The target is DhaM, the phosphoryl donor subunit of PEP-dependent dihydroxyacetone kinase 2 from Listeria innocua serovar 6a.

Target sequence: MISIVLVSHSQKITEGLQEMIVEMVGDTVHIISSGGTGDGRLGTNALMIADNIATCTNSEHIYIFCDIGSAILSAETALELLDTELLEKTTIIDAPLVEGAFTAAVQSLVNPSKEAILQELTNVH

Starting nanobody, numbered sequentially: QLQLVESGGGLVQAGGSMRLSCAASRNDIKLLVGWHRQAPGKQRELVAKIFRGDSNEADSVKGRFTISRDNTKNTVYLQMNSLKVEDTAVYYCAAFSLDLFSFYWGQGTQVTVSS

Backbone model:
Amino acid sequence: MISIVLVSHSQKITEGLQEMIVEMVGDTVHIISSGGTGDGRLGTNALMIADNIATCTNSEHIYIFCDIGSAILSAETALELLDTELLEKTTIIDAPLVEGAFTAAVQSLVNPSKEAILQELTNVH
Amino acid sequence: QLQLVESGGGLVQAGGSMRLSCAASRNDIKLLVGWHRQAPGKQRELVAKIFRGDSNEADSVKGRFTISRDNTKNTVYLQMNSLKVEDTAVYYCAAFSLDLFSFYWGQGTQVTVSS
């Protein structure tokens, strides 16, 4: 089982994307909405992102997708907050948020290995 | 473009069986196909999904419904057995193509299970 963590300045963006992915793939992959500040404002919150990653204890690997620049910086900061075990199984993916997250989720239905998922992600622009 | 053509819906007595079909207009090995349903007054729910050789049915229908695919006909089936009145709903075929990066929805087909 894999986890996908969605990061954006907007909680509504990451919640909407989570809903879309779950509608198509069901509950076979964990989709975590981590957009916004946690208090309803626009922005990012690296501590909240790290806390959400920490809930993925049963995941073989954790993939983070971000929409734009400062969201990426917050995800990178969140990685600095992780213990070694979580850090080793967490990857920030350089791919568009919507296309990348969908690709990882669908590919995991056939082969959830990190190698297979990363290979499929090379086809996303 | 990809087209989805649904067939097989209608009226059936409780305890009966029915098979829904969703034919795709082209062969797409990177096509995730799902059957969804929406009963009156309920939210739409995913009932079953299939991607390549991997499939899953929702817990609410597991053991009674089976999704399958015939690659030679580019068609996905939903076999519905032991039908109950609560299975009455509009059933939708939906797909997502990784190659086209696009969603496709059928128009829906009514399944009515009478007691």

All structures and binding outcomes here are computed predictions, not measurements.

## Variant 1: F51Y

Phe51, in the binder's CDR2, rests against the target's helical Val106 and Val110. What does adding a hydroxyl to its ring do?

Result: The variant ranks far better than the starting design and becomes the baseline. Tyr51 keeps both valine contacts, while binder Lys49 gains a hydrogen bond to target Thr28 and binder Leu32 leaves target Leu109. Tyrosine may suit a partly exposed site, but these small changes do not explain so large a gain.

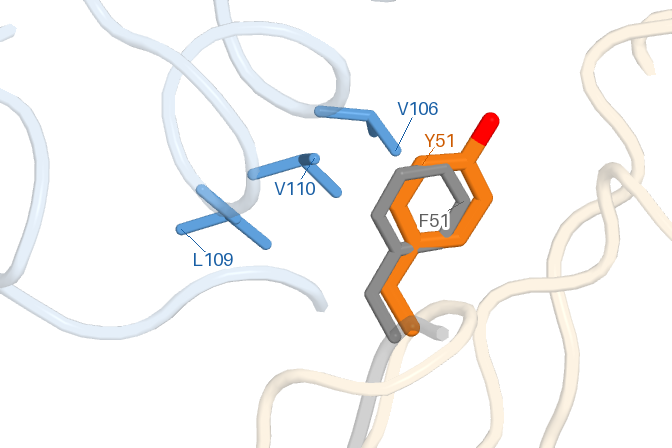
F51Y near target Val106, Leu109 and Val110, with the old side chain gray, the new one orange and target residues blue. Only one of the repeated predictions is pictured each time, with dashes for its possible hydrogen bonds; the text goes by what most predictions agree on, which may be fewer bonds.

## Variant 2: K49L/F101L

In CDR2, Lys49 hydrogen-bonds to the target's Val25 backbone and Thr28, and lies against Val25 and Leu109. In CDR3, Phe101 touches target Glu99. How does leucine fare at both positions?

Result: This is a far poorer predicted binder. The pose shifts, leaving Leu49 with only target Leu109 and putting Leu101 against target Phe102. Binder Tyr51 gains a hydrogen bond to target Glu120, but binder Lys30 loses its salt bridge there. Leucine cannot replace lysine's hydrogen bonds, a plausible cause, though neither mutation is isolated.

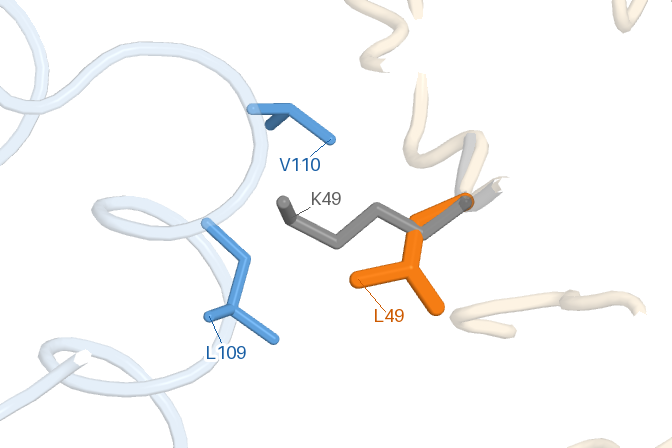
K49L near target Leu109 and Val110, with the old binder overlaid on the new pose.

## Variant 3: D54G/F101M/S102D

Asp54 of CDR2 touches target Val110. In CDR3, Phe101 meets target Glu99, while Ser102 has no lasting partner. What happens when they become glycine, methionine and aspartate?

Result: The variant ranks better, and all three mutations enter the baseline. Gly54 only grazes the target, Met101 keeps the Glu99 contact, and Asp102 remains unpartnered. Binder Lys49 and Asn56 now lean on target Thr28, although Lys49 loses its hydrogen bond to it. Removing a charge beside a valine may help, but the credit belongs to the set.

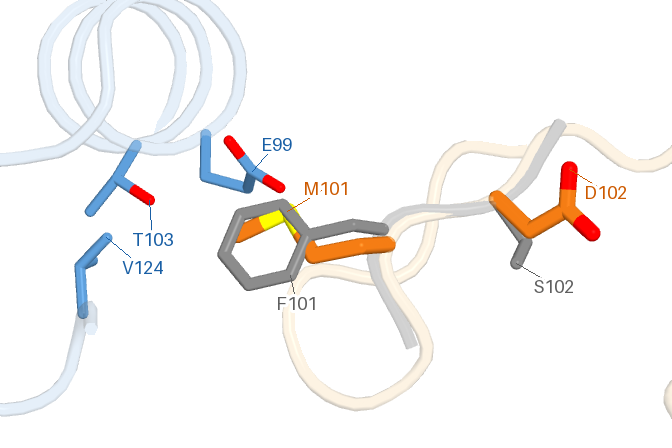
F101M/S102D with target Glu99, Thr103 and Val124.

## Variant 4: R52G

Arg52 of CDR2 only brushes target Gln107, Val110 and Glu120. Does removing its side chain matter?

Result: It ranks worse than the baseline, so arginine stays. Gly52 just skims target Val110, and among other shifts, binder Lys30 loses its salt bridge to target Glu120. Arginine may supply useful positive charge near that glutamate, or glycine may loosen the loop.

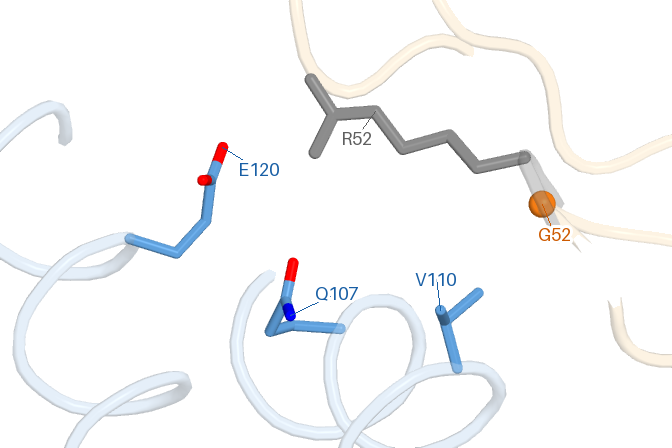
R52G with target Gln107, Val110 and Glu120.

## Variant 5: F96L/M101K/F103L

In the binder's CDR3, Phe96 contacts target Phe102, Met101 contacts target Glu99, and Phe103 covers target Met20, Met24 and Phe102. What comes of exchanging the rings for leucines and the methionine for lysine?

Result: The variant ranks far worse. It cannot be placed reliably on the target, so its contacts are unknown. Removing two rings from one hydrophobic patch is a likely cause, though the lysine could contribute.

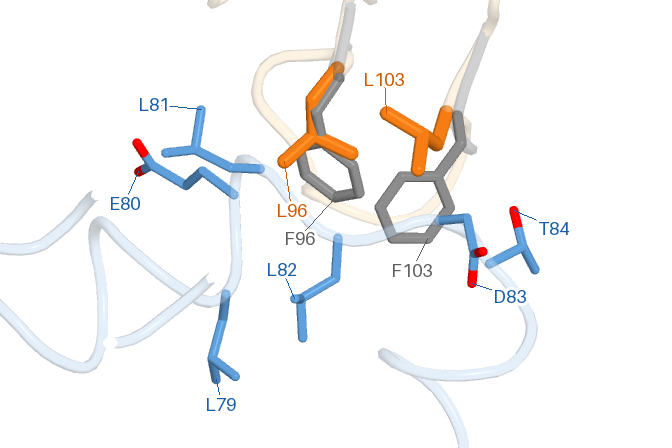
F96L/F103L with target residues Leu79 through Thr84, the old binder overlaid on the new pose.

## Variant 6: K30R/G53D

Lys30 of CDR1 forms a salt bridge with target Glu120, and Gly53 of CDR2 scarcely reaches target Val110. How do arginine and aspartate compare?

Result: A slightly better predicted binder emerges and becomes the baseline. Arg30 keeps the salt bridge, and Asp53 stays at the margin. Binder Lys49 regains its hydrogen bond to target Thr28, and binder Ala94 meets target Met24. Arginine's broad charged group may pair more readily with glutamate, but either mutation could be responsible.

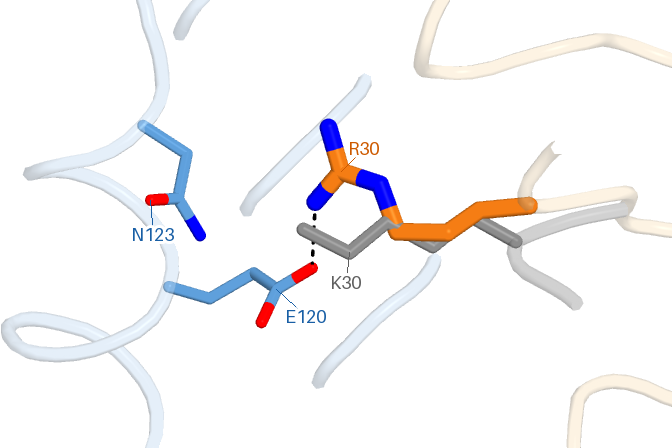
K30R with target Glu120 and Asn123.

## Variant 7: S55W/M101S

Ser55 of CDR2 grazes target Leu109, while Met101 of CDR3 lies along target Glu99. What if the first grows and the second shrinks?

Result: The pair ranks worse and is dropped. Trp55 gains no real contact, and Ser101 hardly reaches Glu99. Binder Lys49 also parts from target Thr28, and binder Leu46 from target Val25. Serine may be too short, or tryptophan may unsettle CDR2.

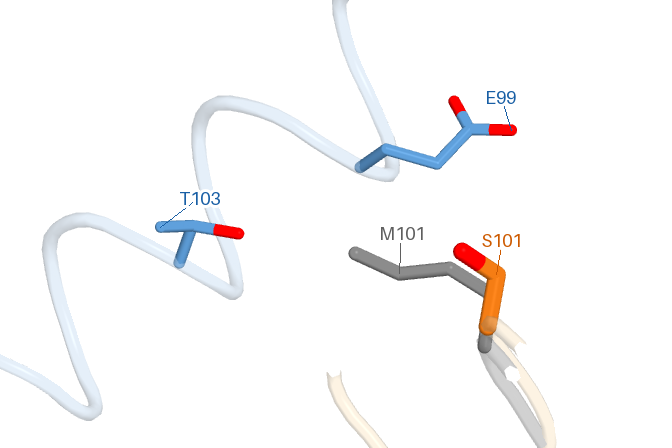
M101S with target Glu99 and Thr103.

## Variant 8: R52H/L98V

In the current baseline, binder Arg52 rests on target Val110 and forms a salt bridge with target Glu120. Leu98 of CDR3 touches target Thr103 and Val106. What do two shorter side chains do?

Result: They make a far poorer predicted binder. His52 keeps Val110 without the salt bridge, and Val98 reaches only Val106. Binder Lys49 also loses its hydrogen bond to the target's Val25 backbone. Lost charge and lost reach are both plausible causes.

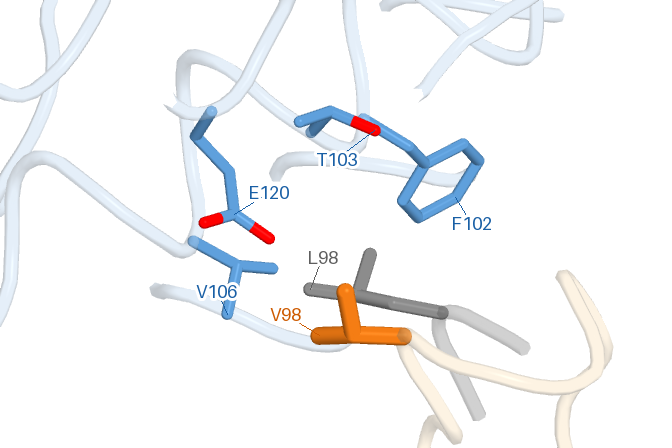
L98V with target Phe102, Thr103, Val106 and Glu120.

## Variant 9: F96I

The ring of binder Phe96 sits against target Phe102. How does isoleucine, hydrophobic but branched, perform here?

Result: Isoleucine ranks worse. It touches both Met24 and Phe102 on the target, yet binder Leu32 and Ala94 lose their contacts with Met24, and framework His36 moves from target Glu23 to Met24. The flat ring probably fits this cluster better, even though isoleucine finds another partner.

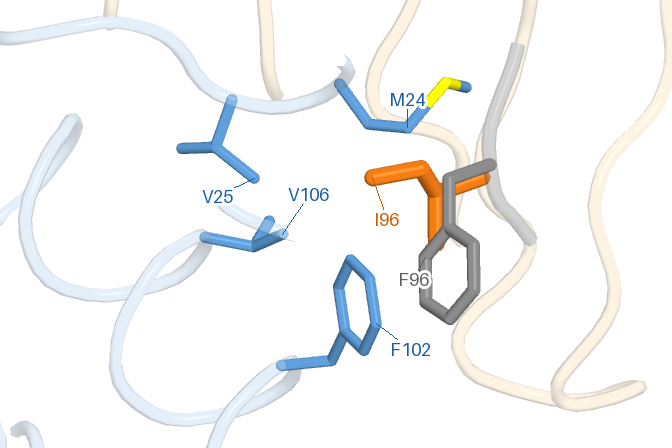
F96I with target Met24, Val25, Phe102 and Val106.

## Variant 10: I50K/L98S

Ile50 of CDR2 has only a glancing contact with target Leu109, whereas binder Leu98 sits on target Thr103 and Val106. What follows when both become polar?

Result: The design ranks far worse, with no dependable placement on the target. Serine likely gives up hydrophobic contact, and lysine may disturb the nanobody's own packing. The two effects cannot be separated here.

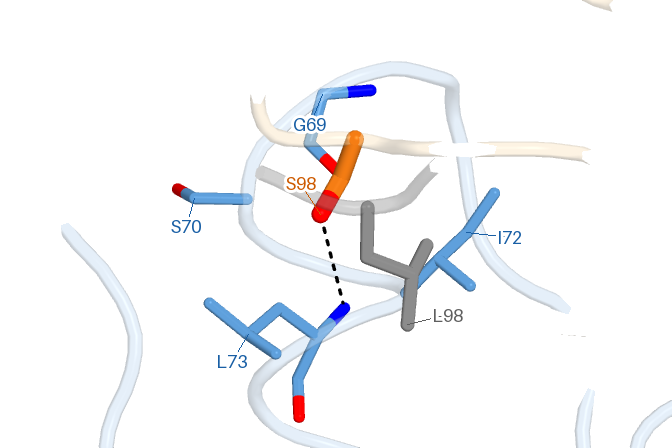
L98S with target Gly69, Ser70, Ile72 and Leu73, the old binder overlaid on the new pose.

## Variant 11: I50W

Binder Ile50, just within reach of target Leu109, now changes alone. What does a large aromatic side chain bring?

Result: Tryptophan gives a far poorer predicted binder. It still only brushes Leu109, while target Val25 exchanges its contact with binder Leu46 for one with Leu32. The contacts do not explain the size of the drop; the added bulk may distort the strand carrying binder Lys49 and Tyr51.

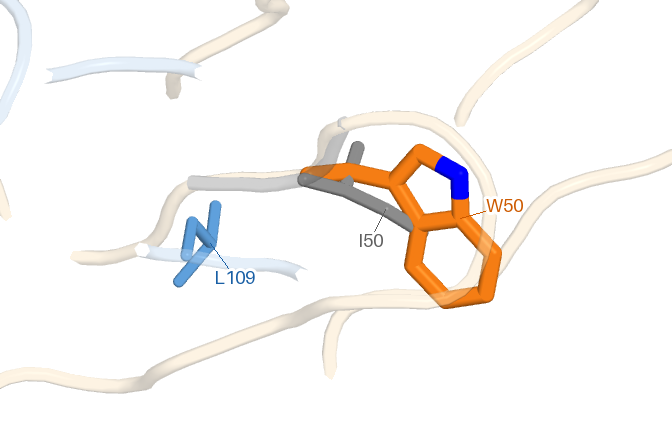
I50W with target Leu109.

## Variant 12: S55A

Binder Ser55 makes only faint contact with target Leu109. Does its hydroxyl count?

Result: The variant ranks about the same, and the baseline keeps serine. Ala55 has no persistent target contact, and some packing on target Thr28 and Met24 disappears without evident cost. The hydroxyl seems to contribute little.

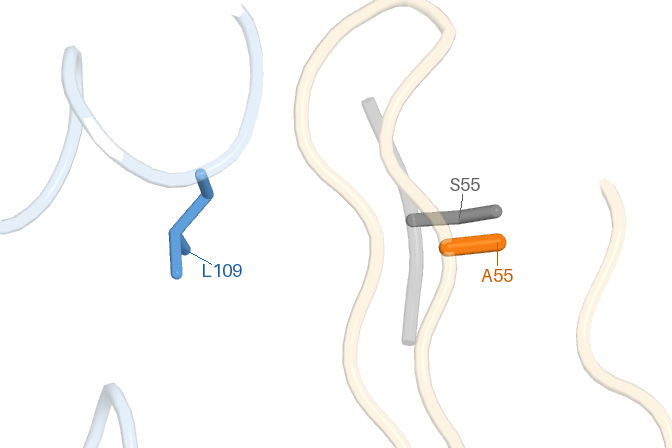
S55A with target Leu109.

## Variant 13: R30L/Y51W/S55W

On the binder, Arg30 pairs with target Glu120, Tyr51 covers target Val106 and Val110, and Ser55 skims target Leu109. How does a more hydrophobic trio fare?

Result: It ranks far worse, and its position is too uncertain for contacts to be read. Leucine cannot form the salt bridge, and the tryptophans may crowd CDR2, but no single mutation can be blamed.

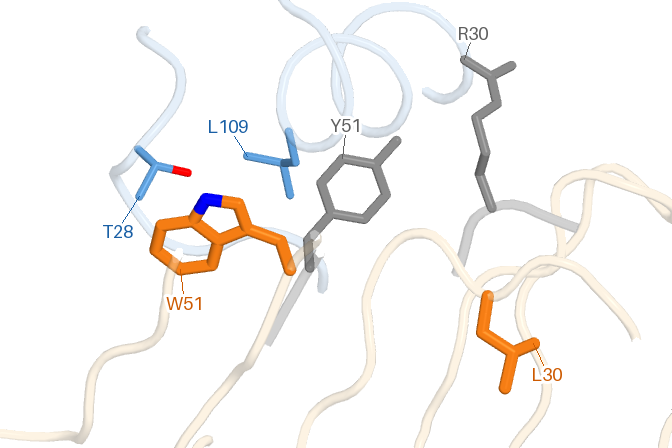
R30L/Y51W with target Thr28 and Leu109, the old binder overlaid on the new pose.

## Variant 14: G54V/F96M

Binder Gly54 lightly touches target Leu109 and Val110, and binder Phe96 meets target Phe102. What do valine and methionine change?

Result: This is probably a poorer predicted binder, and the baseline stands. Val54 settles on Val110 and Met96 keeps Phe102, but binder Leu46 and Lys49 lose packing on target Val25 and Thr28, respectively. Any cost could reflect the missing ring or a loop that prefers glycine.

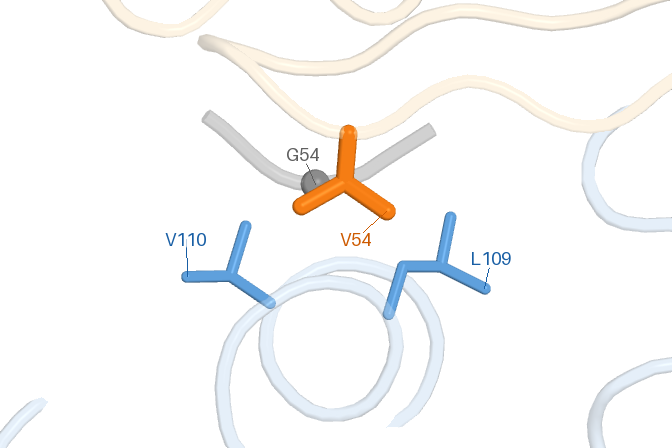
G54V with target Leu109 and Val110.

## Variant 15: K49V/Y51L

Binder Lys49 hydrogen-bonds to the target's Val25 backbone and Thr28, and touches Leu109. Binder Tyr51 spans target Val106 and Val110. What happens with smaller aliphatic residues at both sites?

Result: The variant ranks far worse. Val49 retains only Leu109, and Leu51 only Val110. Binder His36 gains hydrogen bonds to the target backbone at Glu23 and Met24, but these apparently cannot offset the lost polar contacts and ring coverage.

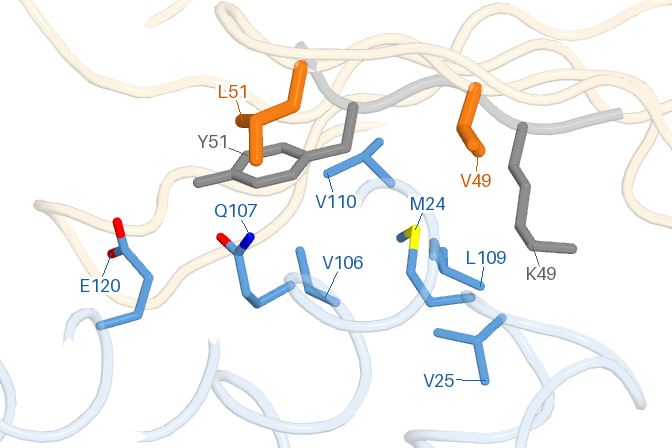
K49V/Y51L with target Met24, Val25, Val106, Leu109 and Val110.

## What this target wants

The best design overall is variant 6, which carries K30R/F51Y/G53D/D54G/F101M/S102D. It ranks far better than the start and has a confidently predicted interface.

Final sequence: QLQLVESGGGLVQAGGSMRLSCAASRNDIRLLVGWHRQAPGKQRELVAKIYRDGSNEADSVKGRFTISRDNTKNTVYLQMNSLKVEDTAVYYCAAFSLDLMDFYWGQGTQVTVSS

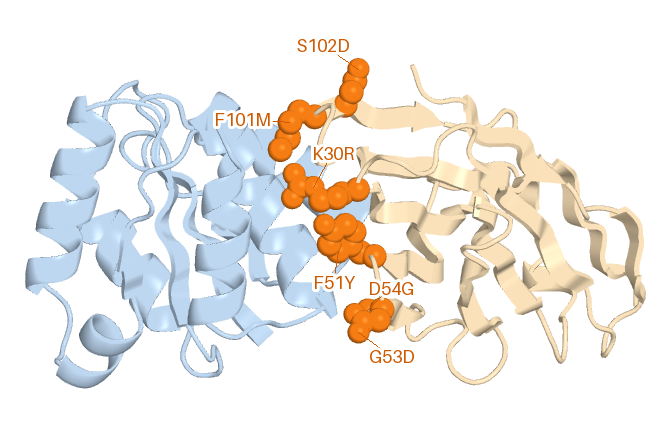
The final complex, with the target pale blue, the binder pale orange and side chains that differ from the start as orange spheres.

The predictions favor aromatic and hydrophobic cover for the target's helices. Binder Phe96 and Phe103 together cover target Met20, Met24 and Phe102, while binder Leu98 reaches target Thr103 and Val106. Tyrosine at binder position 51, over target Val106 and Val110, gives the clearest single gain.

Around this patch, they favor long, positively charged binder side chains: Lys49 for hydrogen bonds to target Val25 and Thr28, and Arg30 and Arg52 for target Glu120. The framework adds a salt bridge from Arg44 to target Glu23, which no variant tests. Binder Arg30, Asp53, Gly54, Met101 and Asp102 arrive in combinations, so their individual advantages remain uncertain.

On the binder, the predictions argue against replacing the ring at 96, stripping the side chain at 52, or putting tryptophan at 50, despite that position's slight contact. Combined mutations also caution against aliphatic residues at 30 and 49, shorter ones at 98, and tryptophan at 55, where alanine is tolerated.